# Review of a nanobody interface on PqqD

The nanobody covers a surface of coenzyme PQQ synthesis protein D (PqqD) from Turicibacter made up of an exposed β-strand, the loop leading from it into a helix, and one face of a helix near the C-terminus.

Target sequence: MTLSTVVERNHDIDATEIDGEKVMMDLERGQYFMLNGVGSVIWDLTAEPISVQGIVEKLIAEYEVTADECELEVKDFLHELHHANLVMIHA

Starting nanobody: QLQLVESGGGLVQAGGSMRLSCAASGTDTPYEMGWHRQAPGKQRELVAKIEGGRITYDDSVKGRFTISRDNTKNTVYLQMNSLKVEDTAVYYCAAISGPGSSLTYWGQGTQVTVSS

This is the structural model for those sequences.
């Protein structure tokens, strides 16, 4: 995964918002998930295809974080979401 | 990739005991694993969790419930003793794979019914 990697949320995942947190269900796997904080913000950014760099740029505009720190955190998080089948990685 | 598989629920008489199991498949040991429950008409509430070796219990279950973890099987257990009708709920396993993660994994739940 690089800064140029494009991600998009898996639109087959059923999602709703409760008290500012995302609640998501993978019906095929029978697995529930919940996202809070910055994770919920990143989820919203992936509603349409977006690069890792695009996500980092939006986050550093709103949060007190360096670009290098943000990139590391975003990559780790997107990797976790991809493993959970919550996001798709485009070539 | 983390997947939670719950087992052990059912019907039990008040004063009895029951053990729930939750296996986390696919990856190394999650950072946090634990149990929540949701009684009819109530919000889901924490019952017990293990987080980096630290154990937390809800006050209503202290002394009666014991959470434990077998890291060789990536499995958490909830031993429930001295069960009360008020413990009747759907019990959900929850996991967080790494410290500070915004993503929580939930099981589908297992019904525990305590009869008088």
């Amino acid at each position: 995964m690089t800064l140029s990697t494009v991600v998009e949320r898996n639109h087959d995942i059923d999602a709703t918002e409760i008290d500012g947190e995302k609640v998501m269900m993978d019906l095929e796997r029978g697995q529930y998930f919940m996202l809070n904080g910055v994770g919920s913000v990143i989820w919203d950014l992936t509603a349409e295809p977006i690069s890792v760099q695009g996500i980092v740029e939006k986050l550093i505009a709103e949060y007190e974080v360096t670009a290098d720190e943000c990139e590391l955190e975003v990559k780790d998080f997107l990797h976790e979401l991809h493993h959970a089948n919550l996001v798709m990685i485009h070539a | 990739q983390l997947q939670l598989v719950e087992s052990g629920g059912g019907l039990v008489q008040a004063g009895g005991s029951m053990r729930l199991s939750c296996a986390a498949s696919g990856t190394d040991t999650p950072y946090e694993m634990g149990w929540h429950r949701q009684a009819p008409g109530k919000q889901r509430e924490l019952v017990a969790k293990i987080e980096g070796g630290r154990i937390t219990y809800d006050d209503s279950v202290k002394g009666r419930f014991t959470i434990s973890r077998d890291n060789t099987k990536n499995t958490v257990y909830l031993q429930m003793n001295s069960l009360k009708v008020e413990d009747t709920a759907v019990y959900y396993c929850a996991a967080i794979s790494g410290p500070g993660s915004s993503l929580t994994y939930w099981g589908q739940g297992t019904q525990v019914t305590v009869s008088s």

Numbering is sequential along each chain and follows no antibody scheme. In the starting design, binder Thr104 in CDR3 and Trp106 in the framework pair backbone to backbone with target Met34 and Tyr32. Binder Leu103 lies among target Phe33, Leu35, Glu80, Leu81 and Leu86, while binder Ser97 and Ser101 hydrogen-bond to Glu80.

All structures and effects come from comparing computed models of the interface, and none is measured. Each variant is built on and judged against the incumbent, the best design so far.

## 1. S101N

With S101N in CDR3, predicted binding is weaker, and the starting design remains the incumbent. Ser101 hydrogen-bonds to target Glu80, whereas the asparagine variant cannot be placed reliably. The longer amide may fit poorly where a short hydroxyl meets the carboxylate.

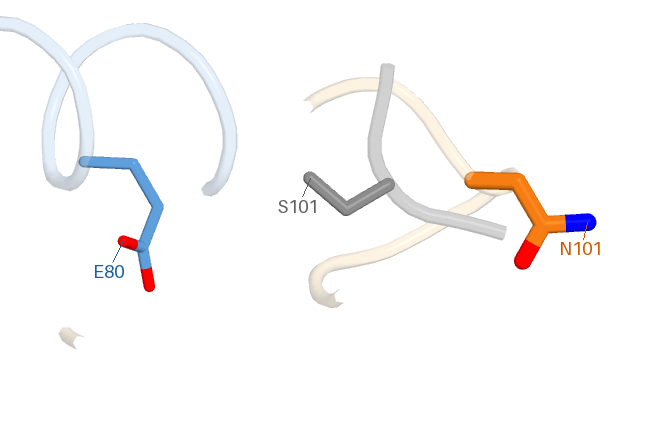
S101N beside target Glu80, with the old side chain in gray, the new one in orange and the target in blue. Dashes in these pictures mark polar contacts in a single prediction; the text goes by what most predictions agree on, which may be fewer bonds.

## 2. T104M

The CDR3 substitution T104M leaves predicted affinity essentially unchanged and is not kept. Both residues make the backbone hydrogen bond with target Met34, and binder Tyr92 gains contact with target Tyr32. Strand pairing uses main-chain atoms, which may be why a flexible methionine is tolerated.

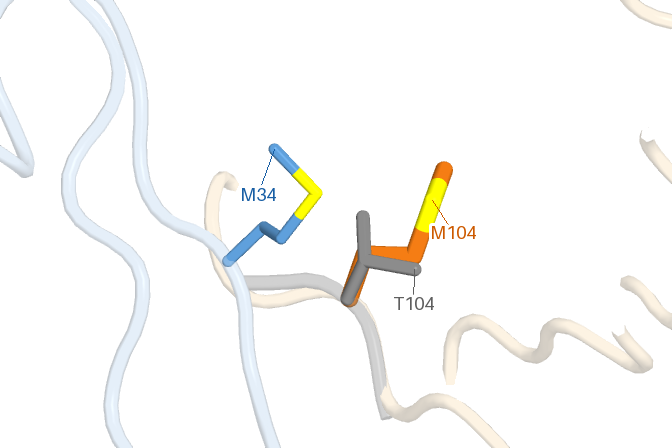
T104M next to target Met34.

## 3. S102A

S102A, also in CDR3, gives a poorer predicted binder and is set aside. Ser102 only grazes target Met34, Leu35, Asn36, Gly39 and Phe77, yet the alanine variant has no dependable binding orientation. The hydroxyl may matter more than those light contacts suggest.

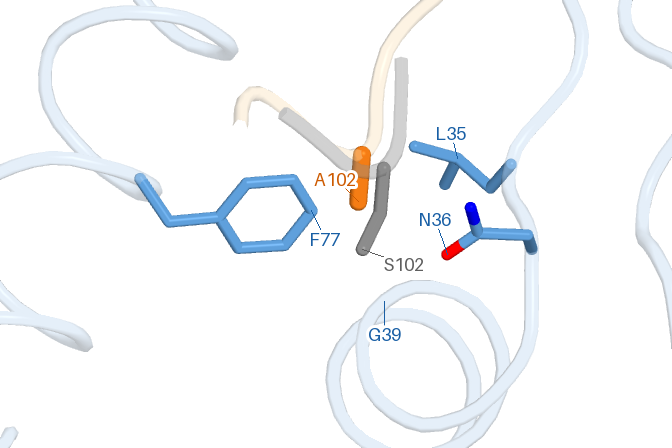
S102A among target Leu35, Asn36, Gly39 and Phe77.

## 4. S102D

Predicted affinity is higher with S102D, and this variant becomes the incumbent. Where serine makes only glancing contact, Asp102 pairs with the backbone of target Asn36, rests against Asn36, Gly39 and Phe77, and hydrogen-bonds to the backbone of Val38 and Gly39. Binder Arg44 also gains a hydrogen bond to target Tyr32.

Target Val38 and Gly39 begin a helix, where backbone NH groups lack partners and the helix dipole favors negative charge. A short carboxylate plausibly caps this end.

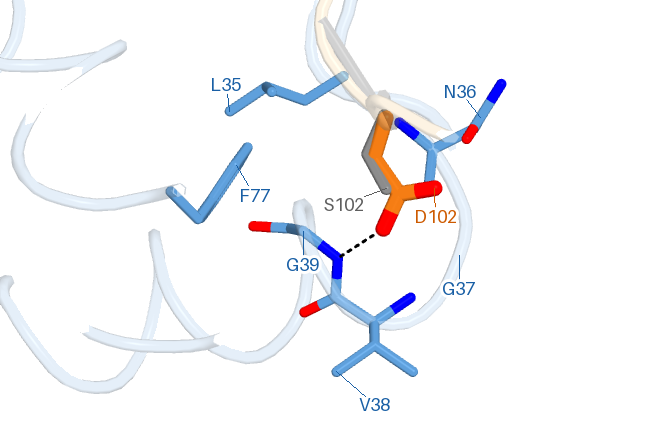
S102D with the target stretch from Leu35 to Gly39 and with Phe77.

## 5. T104W

T104W makes predicted binding much weaker, so threonine stays. Thr104 pairs with the backbone of target Met34, but no trustworthy arrangement emerges for the tryptophan variant. Since methionine is tolerated, the likely difficulty is fitting a broad, rigid ring beside the paired strands.

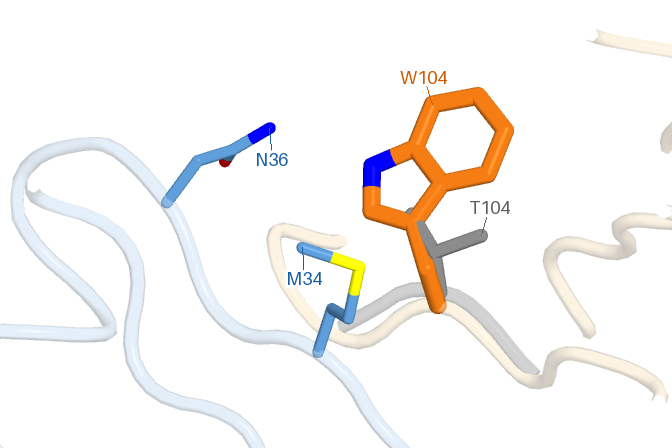
T104W near target Met34 and Asn36.

## 6. S97I and D102S

Combining S97I and D102S in CDR3 lowers predicted affinity, and neither is kept. Ile97 loses the serine's hydrogen bond to target Glu80 and scarcely reaches it. Ser102 retains backbone pairing with target Asn36 but gives up the aspartate's packing and its bonds to Val38 and Gly39. Losing the proposed cap could explain the result, though this variant does not separate the substitutions.

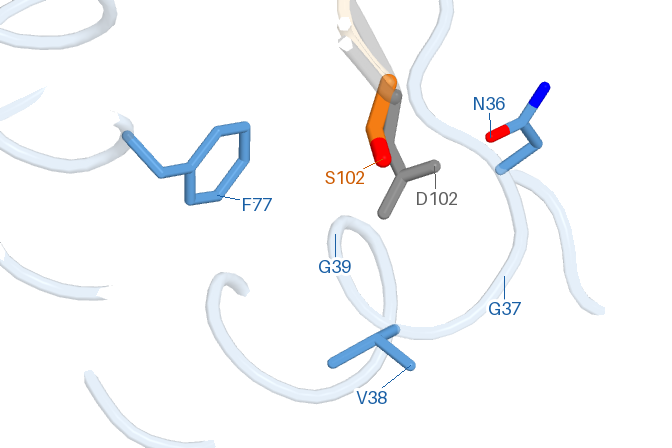
D102S beside target Asn36, Gly37, Val38, Gly39 and Phe77.

## 7. S97H and L103E

The variant carrying S97H and L103E in CDR3 is a much poorer predicted binder, and the incumbent stands. Beforehand, Ser97 bonds to target Glu80 and Leu103 fills the largely hydrophobic patch around target Phe33, Leu35, Leu81 and Leu86. Afterwards, the complex is too uncertain to assign contacts. Burying a carboxylate there, close to Glu80, is probably costly, but His97 may contribute too.

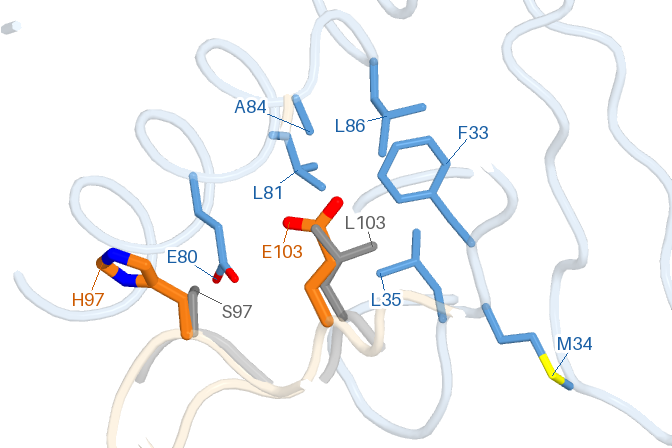
L103E and S97H, laid onto the earlier design's pose, with target Phe33, Met34, Leu35, Glu80, Leu81, Ala84 and Leu86.

## 8. G98H and T104S

Together, G98H and T104S in CDR3 make predicted binding stronger, and both join Asp102 in the incumbent. Gly98 has no consistent contact, whereas His98 leans against target Glu80. Ser104 keeps the threonine's backbone bond with target Met34.

Elsewhere, binder Arg44 loses its bond to target Tyr32, and binder Tyr105 and Trp106 lose packing against target Gln31 and Phe33, respectively. The gain could come from the histidine contact, the smaller residue at 104, or both.

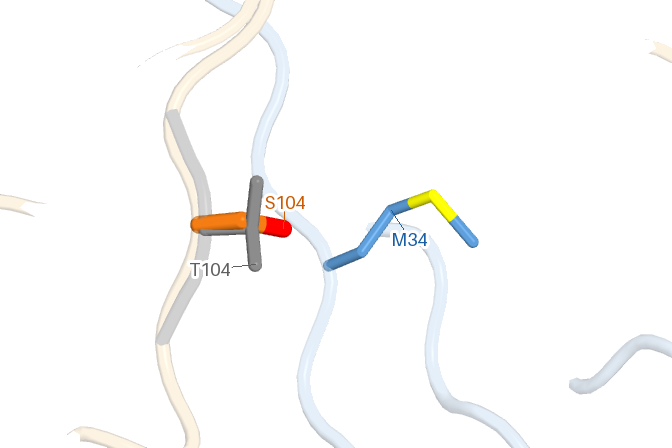
T104S next to target Met34.

## 9. D102Y and S104F

Predicted affinity is far lower with D102Y and S104F, and both are discarded. Tyr102 lies against target Val38, Gly39 and Phe77 but lacks the aspartate's hydrogen bonds to Asn36 and Gly39. Phe104 preserves pairing with target Met34. Binder Trp106 regains contact with target Phe33, while binder Gln1 loses a bond to target His83. Aromatic packing may be a poor replacement for the helix cap, although the ring at 104 could also be responsible.

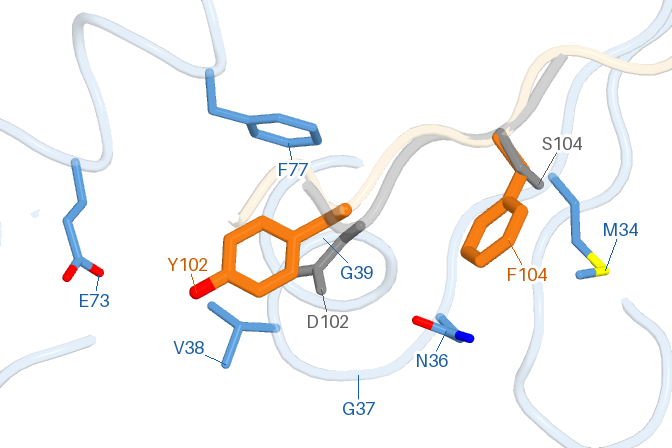
D102Y and S104F with target Met34, Asn36 to Gly39, Glu73 and Phe77.

## 10. S97L

S97L yields a better predicted binder and is carried forward. Leu97 gives up the serine's hydrogen bond to target Glu80 and only brushes that residue. Binder Gln1 gains packing against target Ala84 and loses its backbone bond to target His83. These contacts do not clearly explain the gain, but they suggest that the hydrogen bond from position 97 is dispensable.

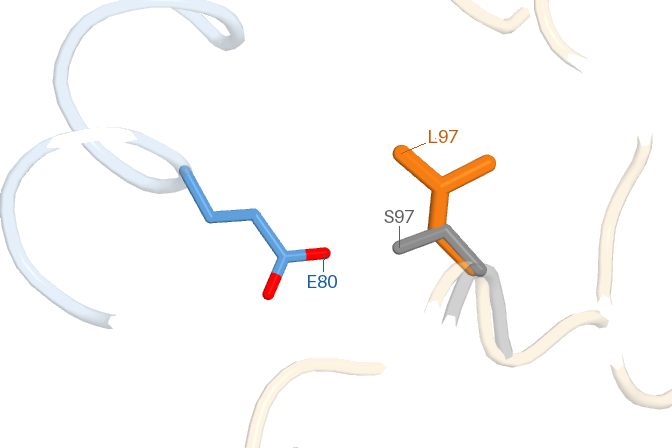
S97L beside target Glu80.

## 11. D102S

On its own, D102S weakens predicted binding, so aspartate is retained. Ser102 still pairs with target Asn36, adds a bond to its backbone and touches target Phe77. However, the packing against Asn36 and Gly39 and the bond to Gly39 disappear, as does binder Gln1's packing against target Arg29. A neutral hydroxyl appears to serve the helix end less well than a carboxylate.

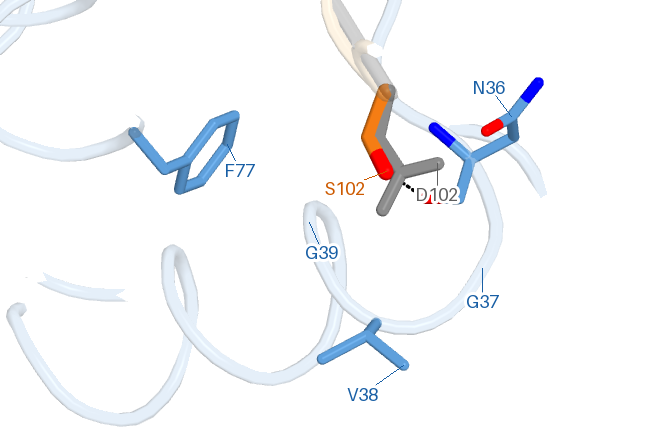
D102S among target Asn36, Gly37, Val38, Gly39 and Phe77.

## 12. D102T

With D102T, predicted affinity is lower and the incumbent is unchanged. Thr102 keeps the backbone bond and packing with target Asn36 but loses the aspartate's hold on Gly39. Binder Gln108 also stops packing against target Tyr32. As with serine, engaging Asn36 seems insufficient to make up for the lost helix contact.

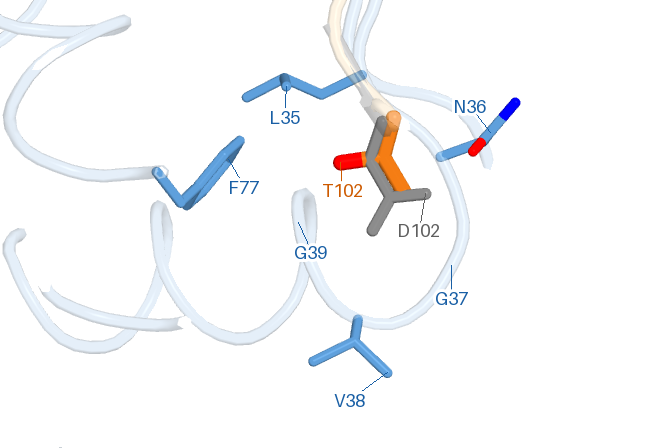
D102T with target Leu35 to Gly39 and Phe77.

## 13. Y105I

Y105I, at the end of CDR3, produces a much poorer predicted binder and is not adopted. Both side chains contact target Phe33, but their surroundings change. Binder Trp106 loses its backbone bond to target Gln31, and binder Gln1 and Gln108 lose packing against target Arg29 and Tyr32.

New contacts form from binder Gln3 to target Gln31 and from binder Arg44 and Tyr92 to target Tyr32. The flat tyrosine ring may seat the neighboring framework in a way that branched isoleucine cannot.

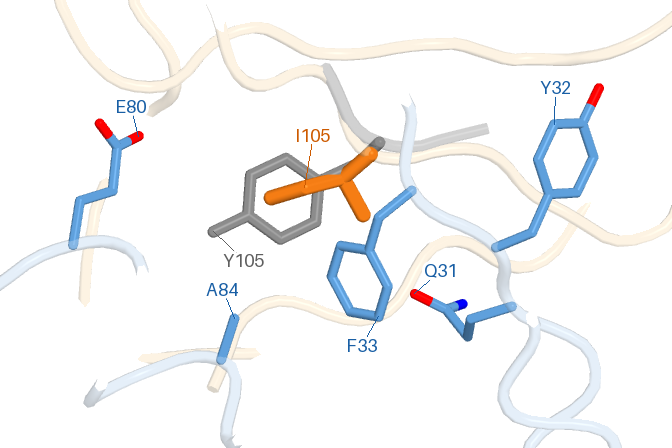
Y105I among target Gln31, Tyr32, Phe33, Glu80 and Ala84.

## 14. S104T

Predicted binding is weaker with S104T, so serine stays. The backbone bond to target Met34 persists, while binder Gln108 loses packing against target Tyr32. This reversal isolates part of variant 8 and shows that serine is favored over threonine in the incumbent. The extra methyl group may subtly shift the paired strand.

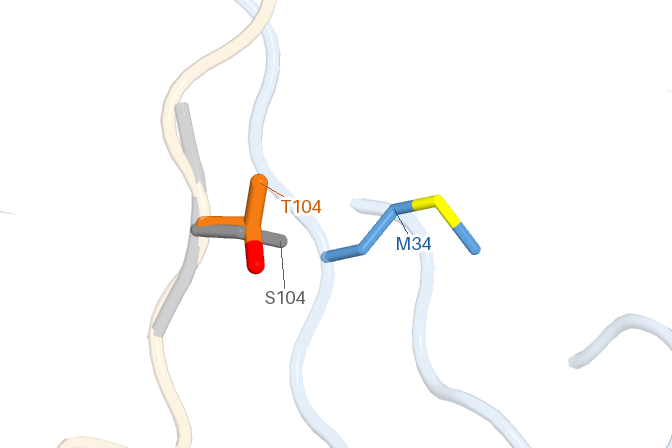
S104T next to target Met34.

## 15. D28H and S104F

D28H in CDR1, combined with S104F, gives far lower predicted affinity, and neither is retained. Asp28 hydrogen-bonds to target His83, whereas His28 finds no lasting partner. Phe104 keeps the backbone bond with target Met34 and adds packing against it. The lost polar contact, the rigid ring or both could account for the decline.

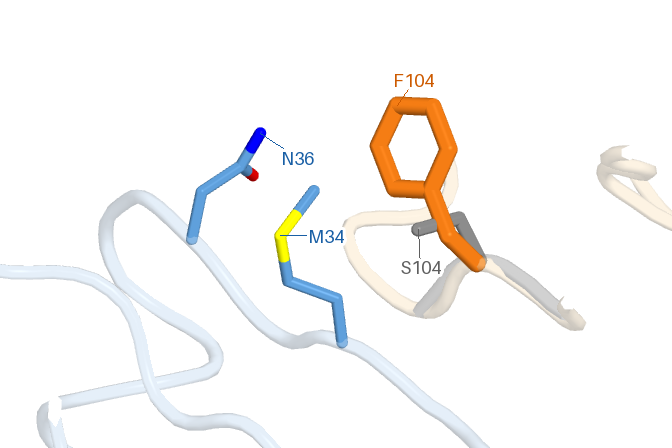
S104F near target Met34 and Asn36.

## 16. D102S and S104I

When D102S accompanies S104I, predicted binding is much weaker and the incumbent holds. Ser102 touches target Phe77 but lacks the aspartate's bonds to Asn36 and Gly39, while Ile104 still pairs with target Met34. The drop exceeds that for D102S alone, suggesting an added cost from isoleucine, which is β-branched like threonine.

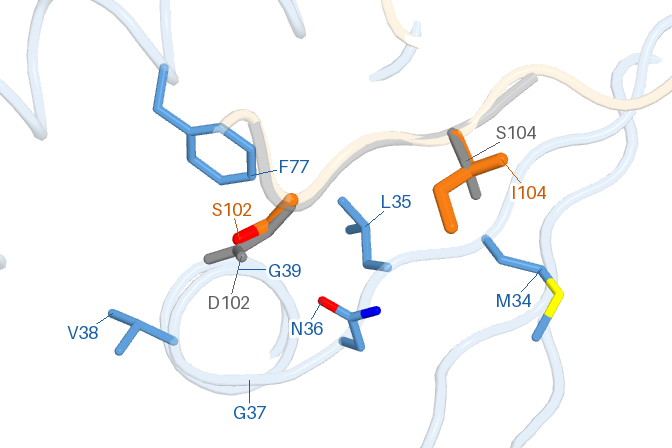
D102S and S104I with target Met34 to Gly39 and Phe77.

## The final design

The best design is variant 10, which carries S97L, G98H, S102D and T104S. Its predicted binding is much stronger than that of the starting nanobody, and its interface is modelled with moderate confidence.

Final sequence: QLQLVESGGGLVQAGGSMRLSCAASGTDTPYEMGWHRQAPGKQRELVAKIEGGRITYDDSVKGRFTISRDNTKNTVYLQMNSLKVEDTAVYYCAAILHPGSDLSYWGQGTQVTVSS

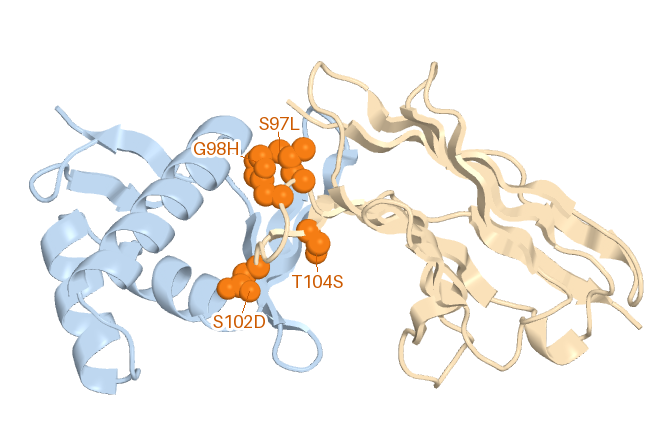
The final complex, with the target in pale blue, the binder in pale orange and side chains that differ from the start as orange spheres.

## What PqqD wants from a binder

The predictions favor a binder strand that pairs with target Tyr32, Met34 and Asn36 through binder positions 106, 104 and 102. Aspartate is preferred at 102, probably because it caps the target helix at Gly39. Serine is preferred at 104, and tyrosine does far better than isoleucine at 105. Binder Leu103 occupies the hydrophobic patch and Trp106 covers target Tyr32 to Met34, although neither is tested alone.

Around target Glu80, the models favor serine at binder position 101 and leucine at 97. Binder His98 also contacts Glu80, and binder Asp28 bonds to target His83, but their individual contributions remain unresolved.

The predictions argue against replacing the carboxylate at 102, putting aromatic or β-branched residues at 104, or exchanging Ser101 for asparagine. Less directly, they also disfavor a negative charge at 103.